The starting design is a nanobody that lays its CDR2 and CDR3 loops across the strands and an adjoining helix of a glutaredoxin domain-containing protein from the Terrabacteria group. All structures and effects described here are computed predictions, not measurements.

Target: MSMFSTLSPYGRLSAPPVVPVVVYGRRWCGLTQMVRRYLDRNGIPYEYVDLDAHPEARSRLAWMTGGRVYNPVVYVGGEVLVQPTIGELQWALSRSGQR

Starting design: EVQLVESGGGVVQPGGSLRLSCAASGFDIDLYDMYWYRQAAGIERELIASIVFLDITRYVDSVKGRFTISRDNSENTMYLQMNSLRAEDTGLYYCASERIRFNGGPAGPLYWGQGTLVTVSS

Backbone model:
């Protein structure tokens, strides 16, 4: 059996997905929950990082996005989407699957 | 100017270990997805490990459990710890980098180092 696994320093993945998807955001953010609901309903595996529970991730994200904390930020195989619409998320997922 | 310089290659016996380094200049590695590729004779260059956005790591099956990718942002250097080396690990090892894309912008260029040779022989 392959020992292949992907482990985020801010969370865990039990097996590597075809396309790694990570959602960063506060639990009480409606846009963050909308993205999570979409992924859940479509059976797309992802890791969720609650930014209130992970201040180091929050600080690093803020630094990388110009000093402000945005909710959500979604990593999809080589792309970082800041506050994406569902359509933008769908498009990024499609491109990652074809790479 | 963007520059990647690999080091740490050499000759090692099967079962041995090596640690490769990739020193970066001209950019902050925290803002880049970073990769290790290798190229064996007669084979196309292959991606073997990556360390990307917020230190997410991935490995191909052939090296998983034996190789560990990491980076030290304070030294602007990426590493590949290679343990339990096998003859099939022989090849030229390259580091590569690509700026992280935000909000679906076009891909930037993939930057490459010169390569460092790893030879696993008895």
């Amino acid at each position: 059996m392959s020992m292949f696994s992907t482990l985020s320093p801010y969370g865990r993945l039990s097996a590597p997905p075809v396309v790694p998807v990570v959602v960063y955001g506060r639990r009480w953010c409606g846009l963050t929950q909308m993205v999570r609901r979409y992924l859940d309903r479509n059976g797309i595996p992802y890791e969720y990082v609650d930014l209130d529970a992970h201040p180091e991730a929050r600080s690093r994200l803020a630094w990388m996005t110009g000093g402000r904390v945005y909710n959500p930020v979604v990593y999809v195989g080589g792309e970082v989407l800041v506050q994406p619409t569902i359509g933008e998320l769908q498009w990024a997922l499609s491109r990652s699957g074809q790479r | 100017e963007v520059q990647l310089v690999e080091s740490g290659g050499g000759v090692v016996q099967p079962g041995g270990s090596l640690r490769l380094s990739c020193a970066a200049s001209g950019f902050d590695i925290d803002l880049y997805d970073m990769y290790w590729y290798r190229q064996a004779a007669g084979i196309e260059r292959e991606l073997i490990a990556s360390i990307v956005f917020l230190d997410i790591t991935r490995y191909v099956d052939s090296v998983k459990g034996r190789f560990t990718i990491s980076r030290d942002n304070s030294e602007n250097t990426m590493y590949l710890q290679m343990n339990s080396l096998r003859a099939e690990d022989t090849g030229l090892y390259y580091c590569a980098s690509e700026r992280i894309r935000f909000n679906g912008g076009p891909a930037g260029p993939l930057y490459w180092g010169q390569g460092t040779l790893v030879t696993v022989s008895s």

Numbering is sequential along each chain. Binder Phe53 sits among target Tyr24, Leu61, Met64, Tyr75 and Val80, with binder Leu54 alongside. CDR3 pairs its backbone with target Val80, while binder Asp30 and Asp55 form salt bridges with target Arg60. Each mutant is made from, and compared with, the best design so far, called the template.

The first mutation, p.Arg101Lys, replaces a CDR3 arginine that forms a salt bridge with target Glu79 but lies near target Arg95. Seemingly, the mutant's predicted affinity is about the same as the template's, and the template stays. Lysine loses the bridge but makes backbone hydrogen bonds with target Gly78 and Val80, suggesting that the bridge is dispensable.

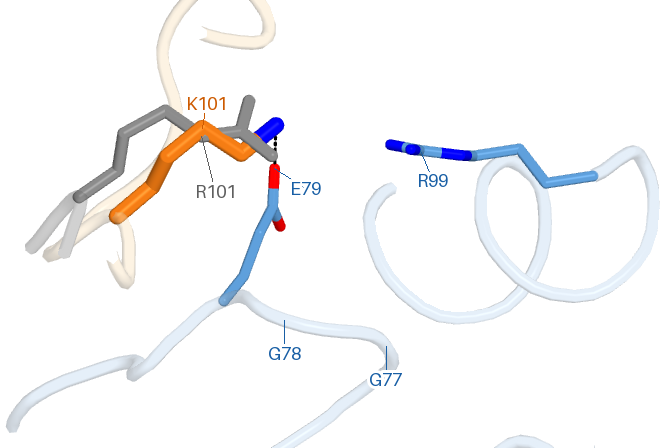
The p.Arg101Lys site, with the old side chain gray, the new one orange, and target Gly77, Gly78, Glu79 and Arg99 blue. The close-ups each come from a single predicted structure, whose polar contacts are dashed; the text follows the consensus of the predictions, so the two can differ.

In CDR2, p.Val52Ile enlarges a residue resting against target Tyr75. In the modelled complex, the mutant binds about as favorably as the template and is not adopted. Isoleucine finds no additional partner, and a new backbone hydrogen bond from binder Phe53 may be offset by lost CDR3 contacts.

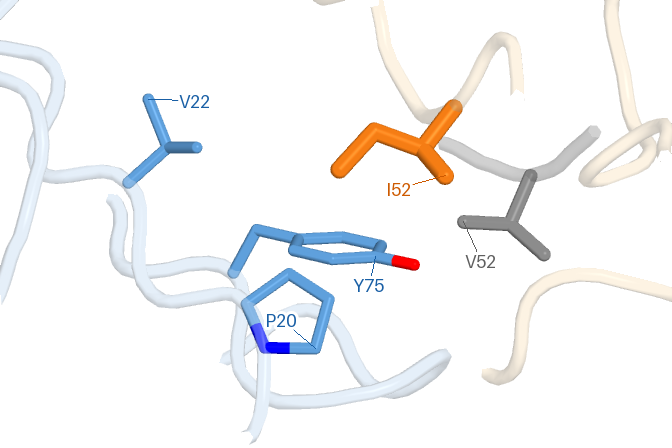
The p.Val52Ile site beside target Pro20, Val22 and Tyr75.

In CDR1, p.Leu31Phe replaces a leucine that only grazes target Met64. According to the prediction, it makes the binder better at holding the target, and this mutant becomes the template. The ring packs against that methionine, probably because its broad face covers the flexible, nonpolar side chain better.

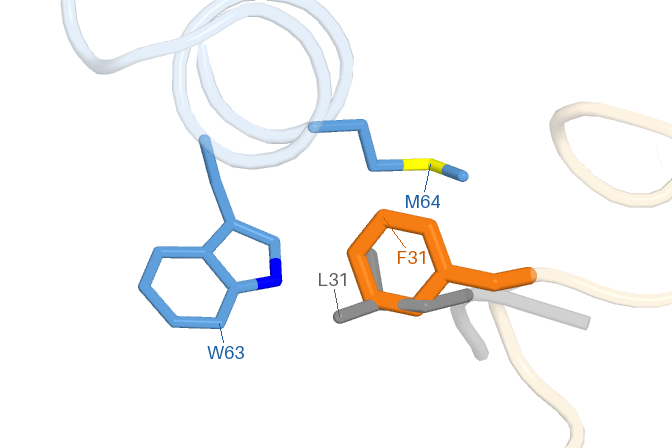
The p.Leu31Phe site with target Trp63 and Met64.

The mutation p.Phe102Tyr adds a hydroxyl to a CDR3 ring lying against target Met64 and Val80. Interaction with the target is predicted to be essentially unaffected, so phenylalanine stays. Tyrosine keeps both contacts and hydrogen-bonds to the target Met64 backbone, perhaps only repaying the cost of removing its hydroxyl from water.

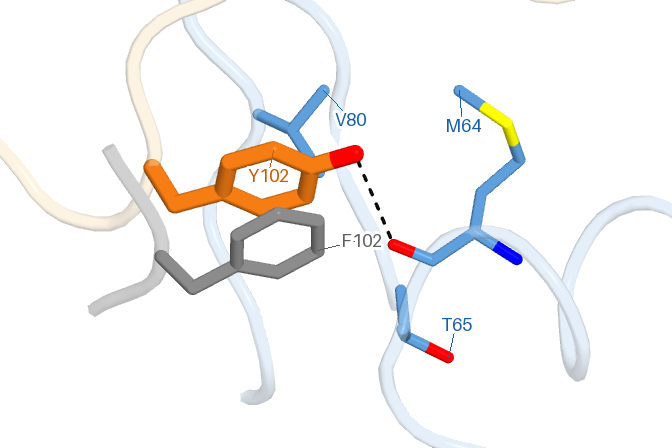
The p.Phe102Tyr site with target Met64, Thr65 and Val80.

The pair p.Phe102Tyr + p.Asn103Phe repeats that change and replaces an asparagine bonded to the backbone of target Val80 and Val82. What it produces is weaker predicted binding. Binder Phe103 touches target Val82, but both hydrogen bonds disappear. Since tyrosine alone is neutral, the change at position 103 is the likely cause.

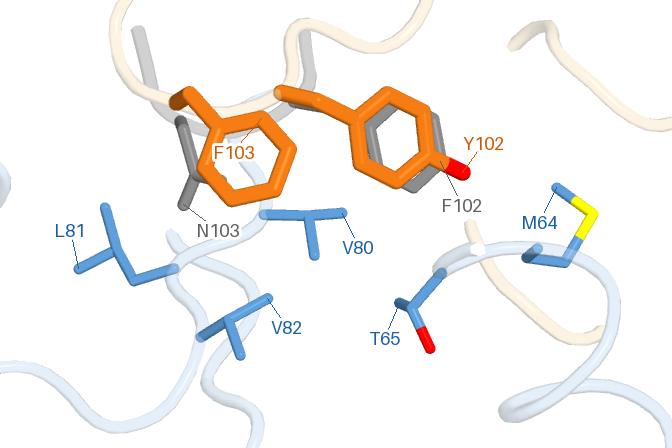
The p.Phe102Tyr + p.Asn103Phe sites with target Met64, Val80 and Val82.

In p.Thr57Asn + p.Gly104Leu, the CDR2 threonine has no lasting target contact, and the CDR3 glycine bonds through its backbone to target Glu79. If both mutations are introduced, the computed verdict for binding is impairment. Asparagine finds no partner either, while leucine keeps the bond and reaches target Leu81, Glu88, Trp91 and Ala92. These added contacts do not explain the loss.

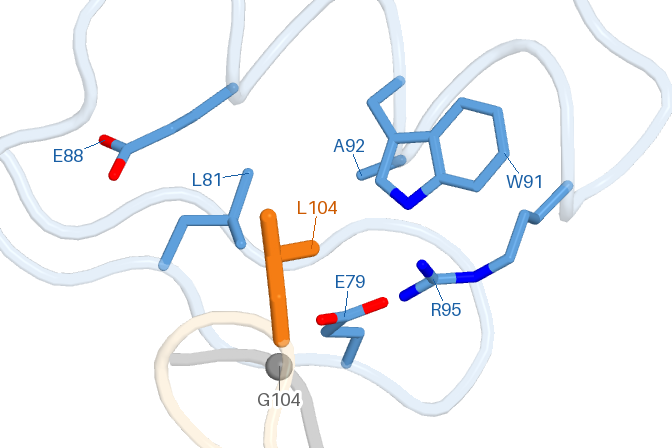
The p.Gly104Leu site with target Glu79, Leu81, Glu88 and Trp91.

The mutant p.Phe53Leu + p.Ile100Leu alters the central CDR2 ring and a CDR3 residue touching target Val80. Its predicted affinity appears higher than the template's, and both mutations are carried forward. Binder Leu53 retains the ring's partners and adds a backbone hydrogen bond to target Tyr24, while binder Leu100 extends to target Tyr75 and Gly78. The hydrophobic surfaces plausibly fit better, though neither mutation can be credited alone.

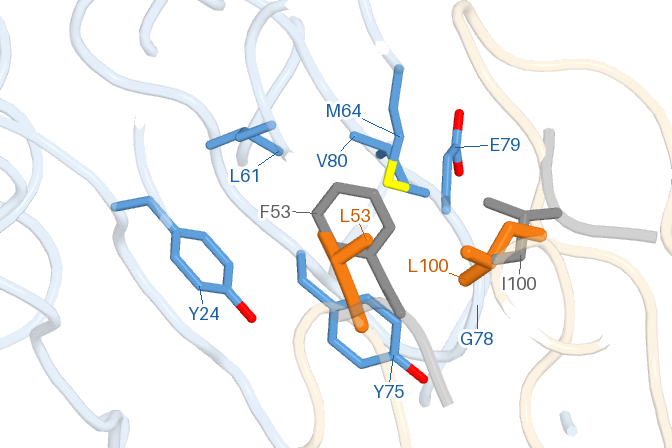
The p.Phe53Leu + p.Ile100Leu sites among target Tyr24, Leu61, Met64, Tyr75 and Val80.

On its own, p.Gly104Leu replaces the glycine bonded to target Glu79. In simulations of the complex, the mutant binds about as favorably as the template, so glycine stays. Leucine again reaches target Leu81, Glu88 and Trp91, apparently without benefit. This casts suspicion on p.Thr57Asn in the earlier pair, although the template has since changed.

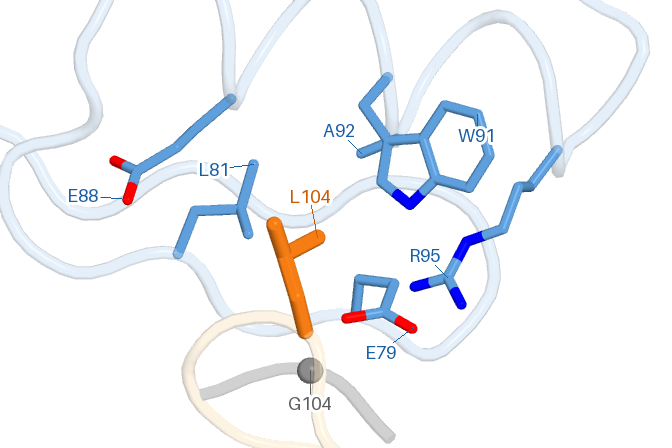
The p.Gly104Leu site facing target Glu79, Leu81, Glu88 and Trp91.

The combination p.Phe31Gly + p.Arg101Gly removes the ring on target Met64 and the side chain that engages target Glu79 and the Gly77 backbone. According to the prediction, it makes the binder far worse at holding the target. No reliable placement emerges. Lost packing and floppier loops could both contribute, but the two mutations cannot be separated.

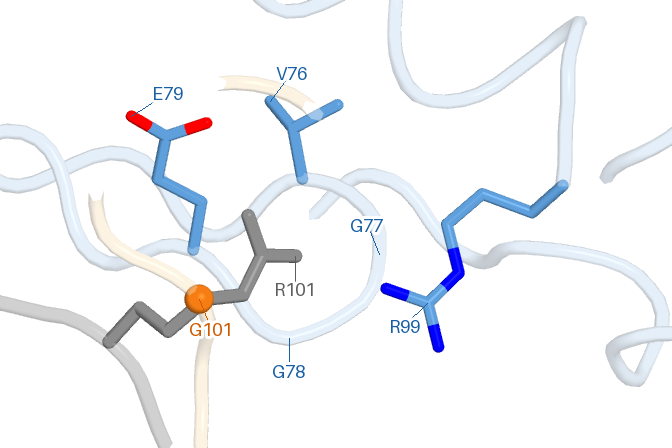
The p.Arg101Gly site, laid onto the template's pose, near target Gly77, Gly78 and Glu79.

With p.Asp33Trp + p.Phe102Ile, a CDR1 aspartate hydrogen-bonded to target Tyr75 changes along with the ring on target Met64 and Val80. Under this mutant, interaction is expected to be strongly disfavored. The binder's position is too uncertain to assign contacts. Tryptophan may crowd a small polar site, and isoleucine may cover less than the ring does.

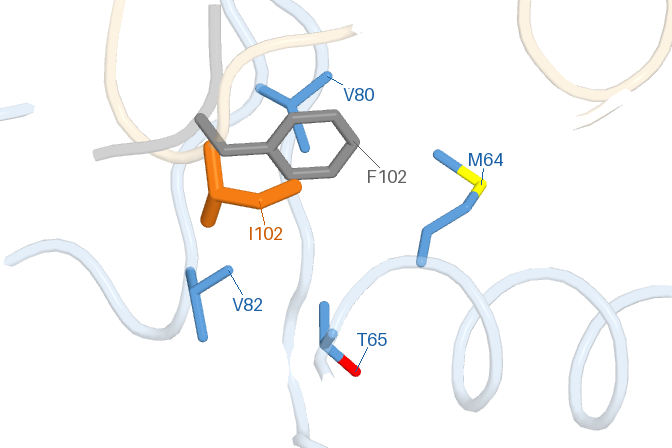
The p.Phe102Ile site with target Met64, Thr65, Val80 and Val82.

The single mutation p.Phe102Pro replaces that same ring on target Met64 and Val80. What it produces in the model is much weaker binding. Proline loses the methionine and merely brushes the valine. Lost hydrophobic cover is a likely reason, possibly compounded by proline's constraint on the loop.

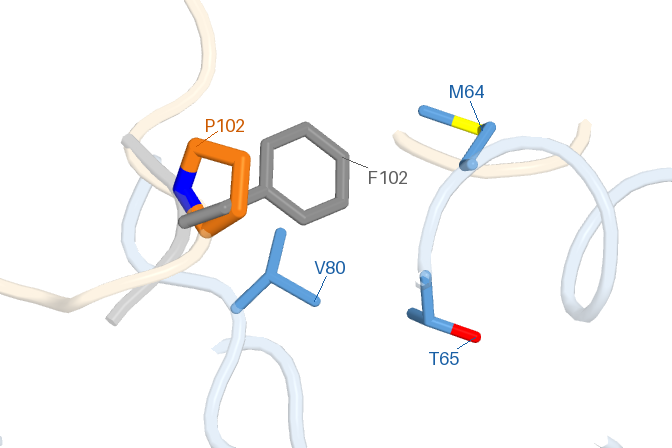
The p.Phe102Pro site beside target Met64, Thr65 and Val80.

In CDR2, p.Leu53Trp enlarges the residue seated among target Tyr24, Leu61, Met64, Tyr75 and Val80. If it is introduced, the predicted verdict for binding is severe impairment. Tryptophan keeps those partners and adds target Val73, so contacts alone offer little explanation. Its bulk may displace the loop, as binder Leu54 loses target Ala57.

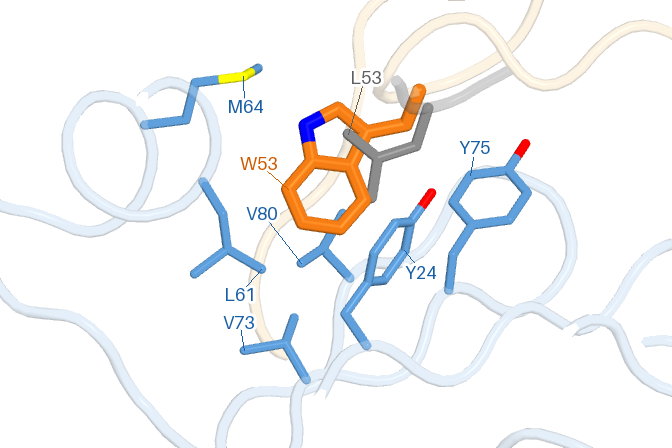
The p.Leu53Trp site among target Tyr24, Leu61, Val73 and Tyr75.

The pair p.Asp33Gly + p.Leu53Asn removes the side chain bonded to target Tyr75 and makes the leucine in that same pocket polar. Seemingly, predicted affinity is far lower than the template's. The model settles on no dependable arrangement. Burying an amide among nonpolar groups is probably costly, though losing the aspartate may matter too.

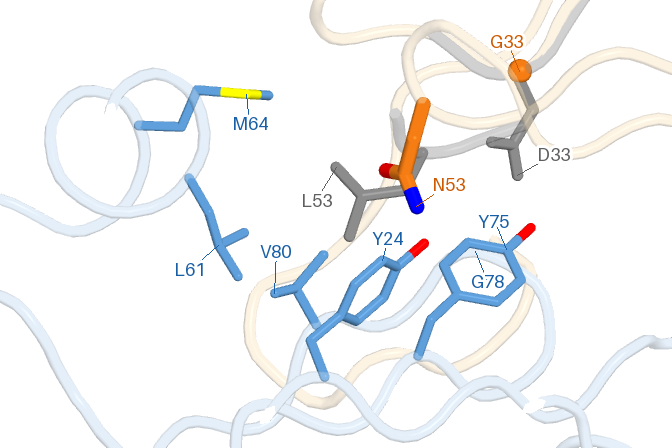
The p.Asp33Gly + p.Leu53Asn sites, laid onto the template's pose, with target Tyr24, Leu61 and Tyr75.

In CDR3, p.Glu98Tyr + p.Leu100Tyr replaces a glutamate paired with target Arg99 and the leucine against target Tyr75, Gly78 and Val80. In the modelled complex, the mutant binds far less favorably than the template. Binder Tyr98 gives up the salt bridge and meets target Leu7 and Pro9, while binder Tyr100 trades target Gly78 for Met64. Either the lost charge pair or the added bulk could be responsible.

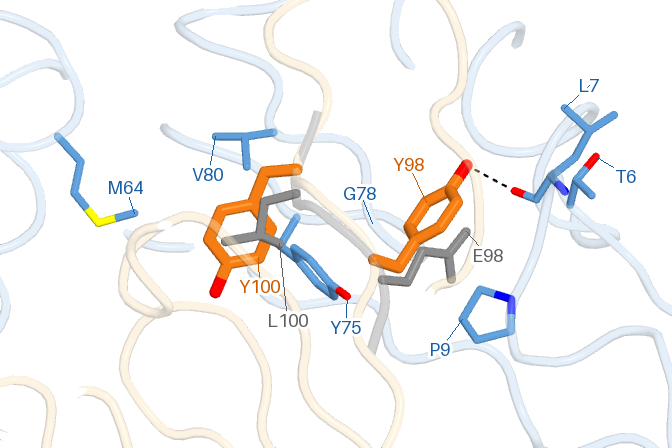
The p.Glu98Tyr + p.Leu100Tyr sites with target Leu7, Pro9, Met64 and Tyr75.

The mutation p.Leu53Val shortens the pocket residue that spans from target Tyr24 to Leu61 and Val80. According to the prediction, the binder becomes worse at holding the target. Valine retains target Tyr24, Met64 and Tyr75 but loses Leu61 and Val80, suggesting that it is too short to fill the space.

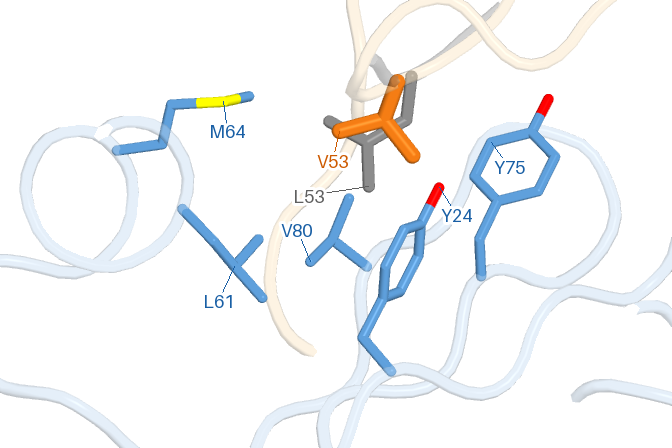
The p.Leu53Val site among target Tyr24, Leu61, Met64, Tyr75 and Val80.

With p.Leu100Gln, an amide replaces the leucine on target Tyr75, Gly78 and Val80. Under this mutant, interaction is predicted to be disfavored. Glutamine only skims the surface, and binder Arg101 loses its hydrogen bond to target Gly77. This patch seems to need a nonpolar partner.

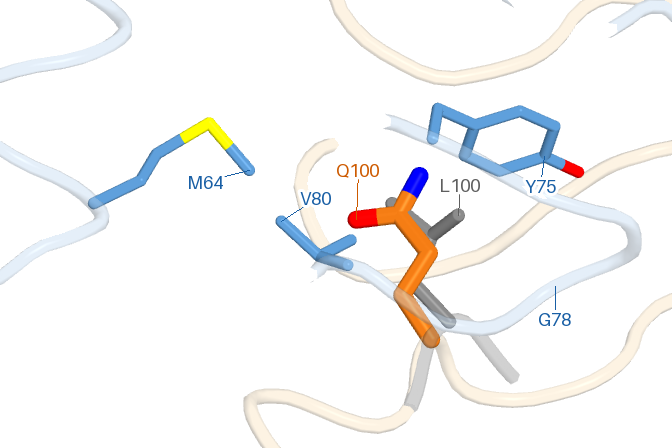
The p.Leu100Gln site with target Met64, Tyr75, Gly78 and Val80.

The mutation p.Val52Ile returns on the current template, where valine still rests against target Tyr75. What it produces here is tighter predicted binding, and the mutant becomes the template. Isoleucine now touches target Pro20 as well. The intervening mutations may have positioned CDR2 so that the extra methyl group finds a partner.

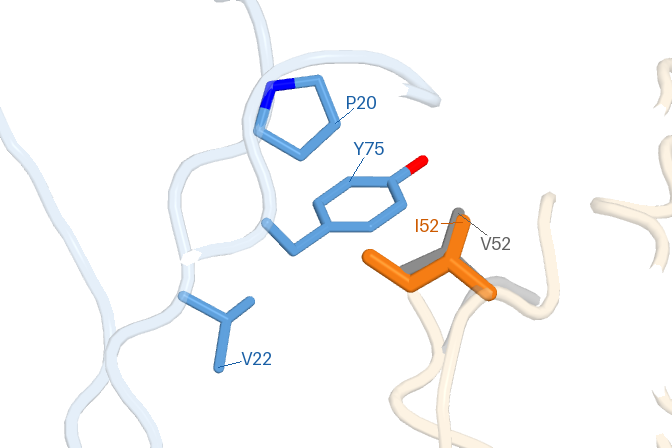
The p.Val52Ile site with target Pro20, Val22 and Tyr75.

In CDR1, p.Phe31Asp replaces the ring that now covers target Trp63 and Met64. If it is introduced, the computed verdict for binding is a large impairment. Aspartate makes no persistent contact, and binder Leu53 loses target Leu61. A short, charged group presumably suits this nonpolar helix face poorly.

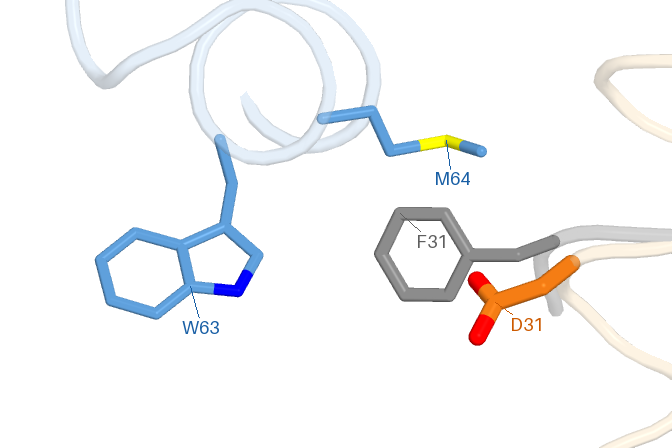
The p.Phe31Asp site beside target Trp63 and Met64.

The mutant p.Phe102Gly + p.Gly104Leu removes the ring on target Met64, Thr65 and Val80 and enlarges a glycine lightly touching target Glu79 and Arg95. Its predicted affinity appears lower than the template's. Binder Gly102 hardly reaches target Val80, while the leucine lies against target Leu81, Glu88, Trp91 and Ala92. As p.Gly104Leu is neutral on an earlier template, the missing ring is the likelier cause.

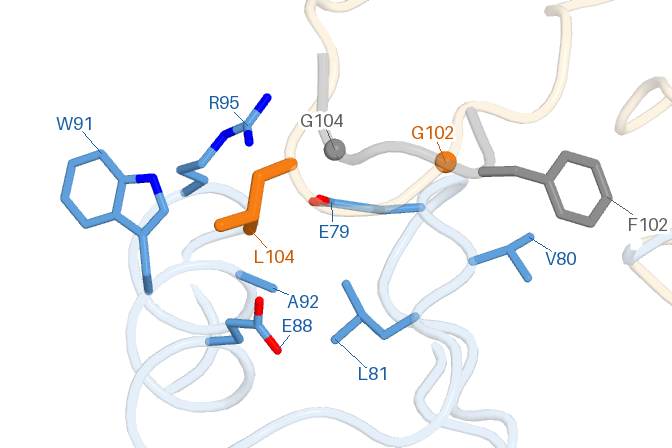
The p.Phe102Gly + p.Gly104Leu sites with target Val80, Leu81, Glu88 and Trp91.

The best design overall carries p.Leu31Phe + p.Val52Ile + p.Phe53Leu + p.Ile100Leu. Its interface is modelled with confidence, and its predicted binding is far better than that of the starting design.

Final design: EVQLVESGGGVVQPGGSLRLSCAASGFDIDFYDMYWYRQAAGIERELIASIILLDITRYVDSVKGRFTISRDNSENTMYLQMNSLRAEDTGLYYCASERLRFNGGPAGPLYWGQGTLVTVSS

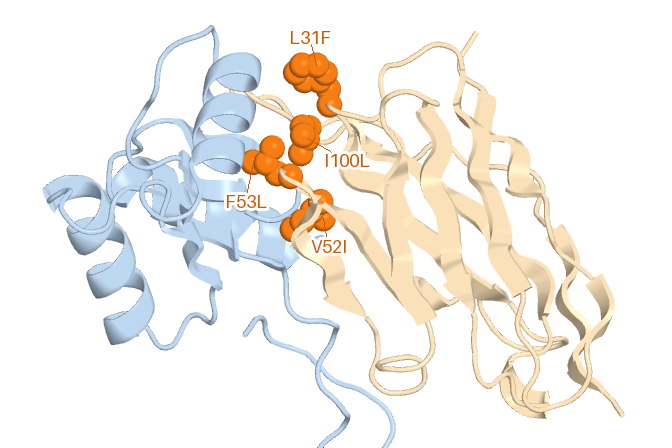
The whole final complex, with the target pale blue, the binder pale orange and the side chains that differ from the start as orange spheres.

The predictions favor closely fitted hydrophobic cover over target Tyr24, Leu61, Met64, Tyr75 and Val80. On the binder, leucines at 53 and 100 make the best pair tried, flanked by phenylalanine at 31 and an aromatic ring at 102. Isoleucine at 52 helps once it can reach target Pro20, so a neutral mutation can merit retesting after its neighbors change. Around this core, the favored design keeps binder Asp30 paired with target Arg60, binder Asp33 bonded to target Tyr75, and backbone pairing from position 101, where lysine also serves in the starting design.

The predictions argue against tryptophan or valine at binder position 53, polar or charged replacements in the hydrophobic core, loss of the rings at 31 and 102, and probably phenylalanine at 103. Extra contact toward target Trp91 brings no modelled gain, so the fit of side chains on the central patch appears to matter more than a wider interface.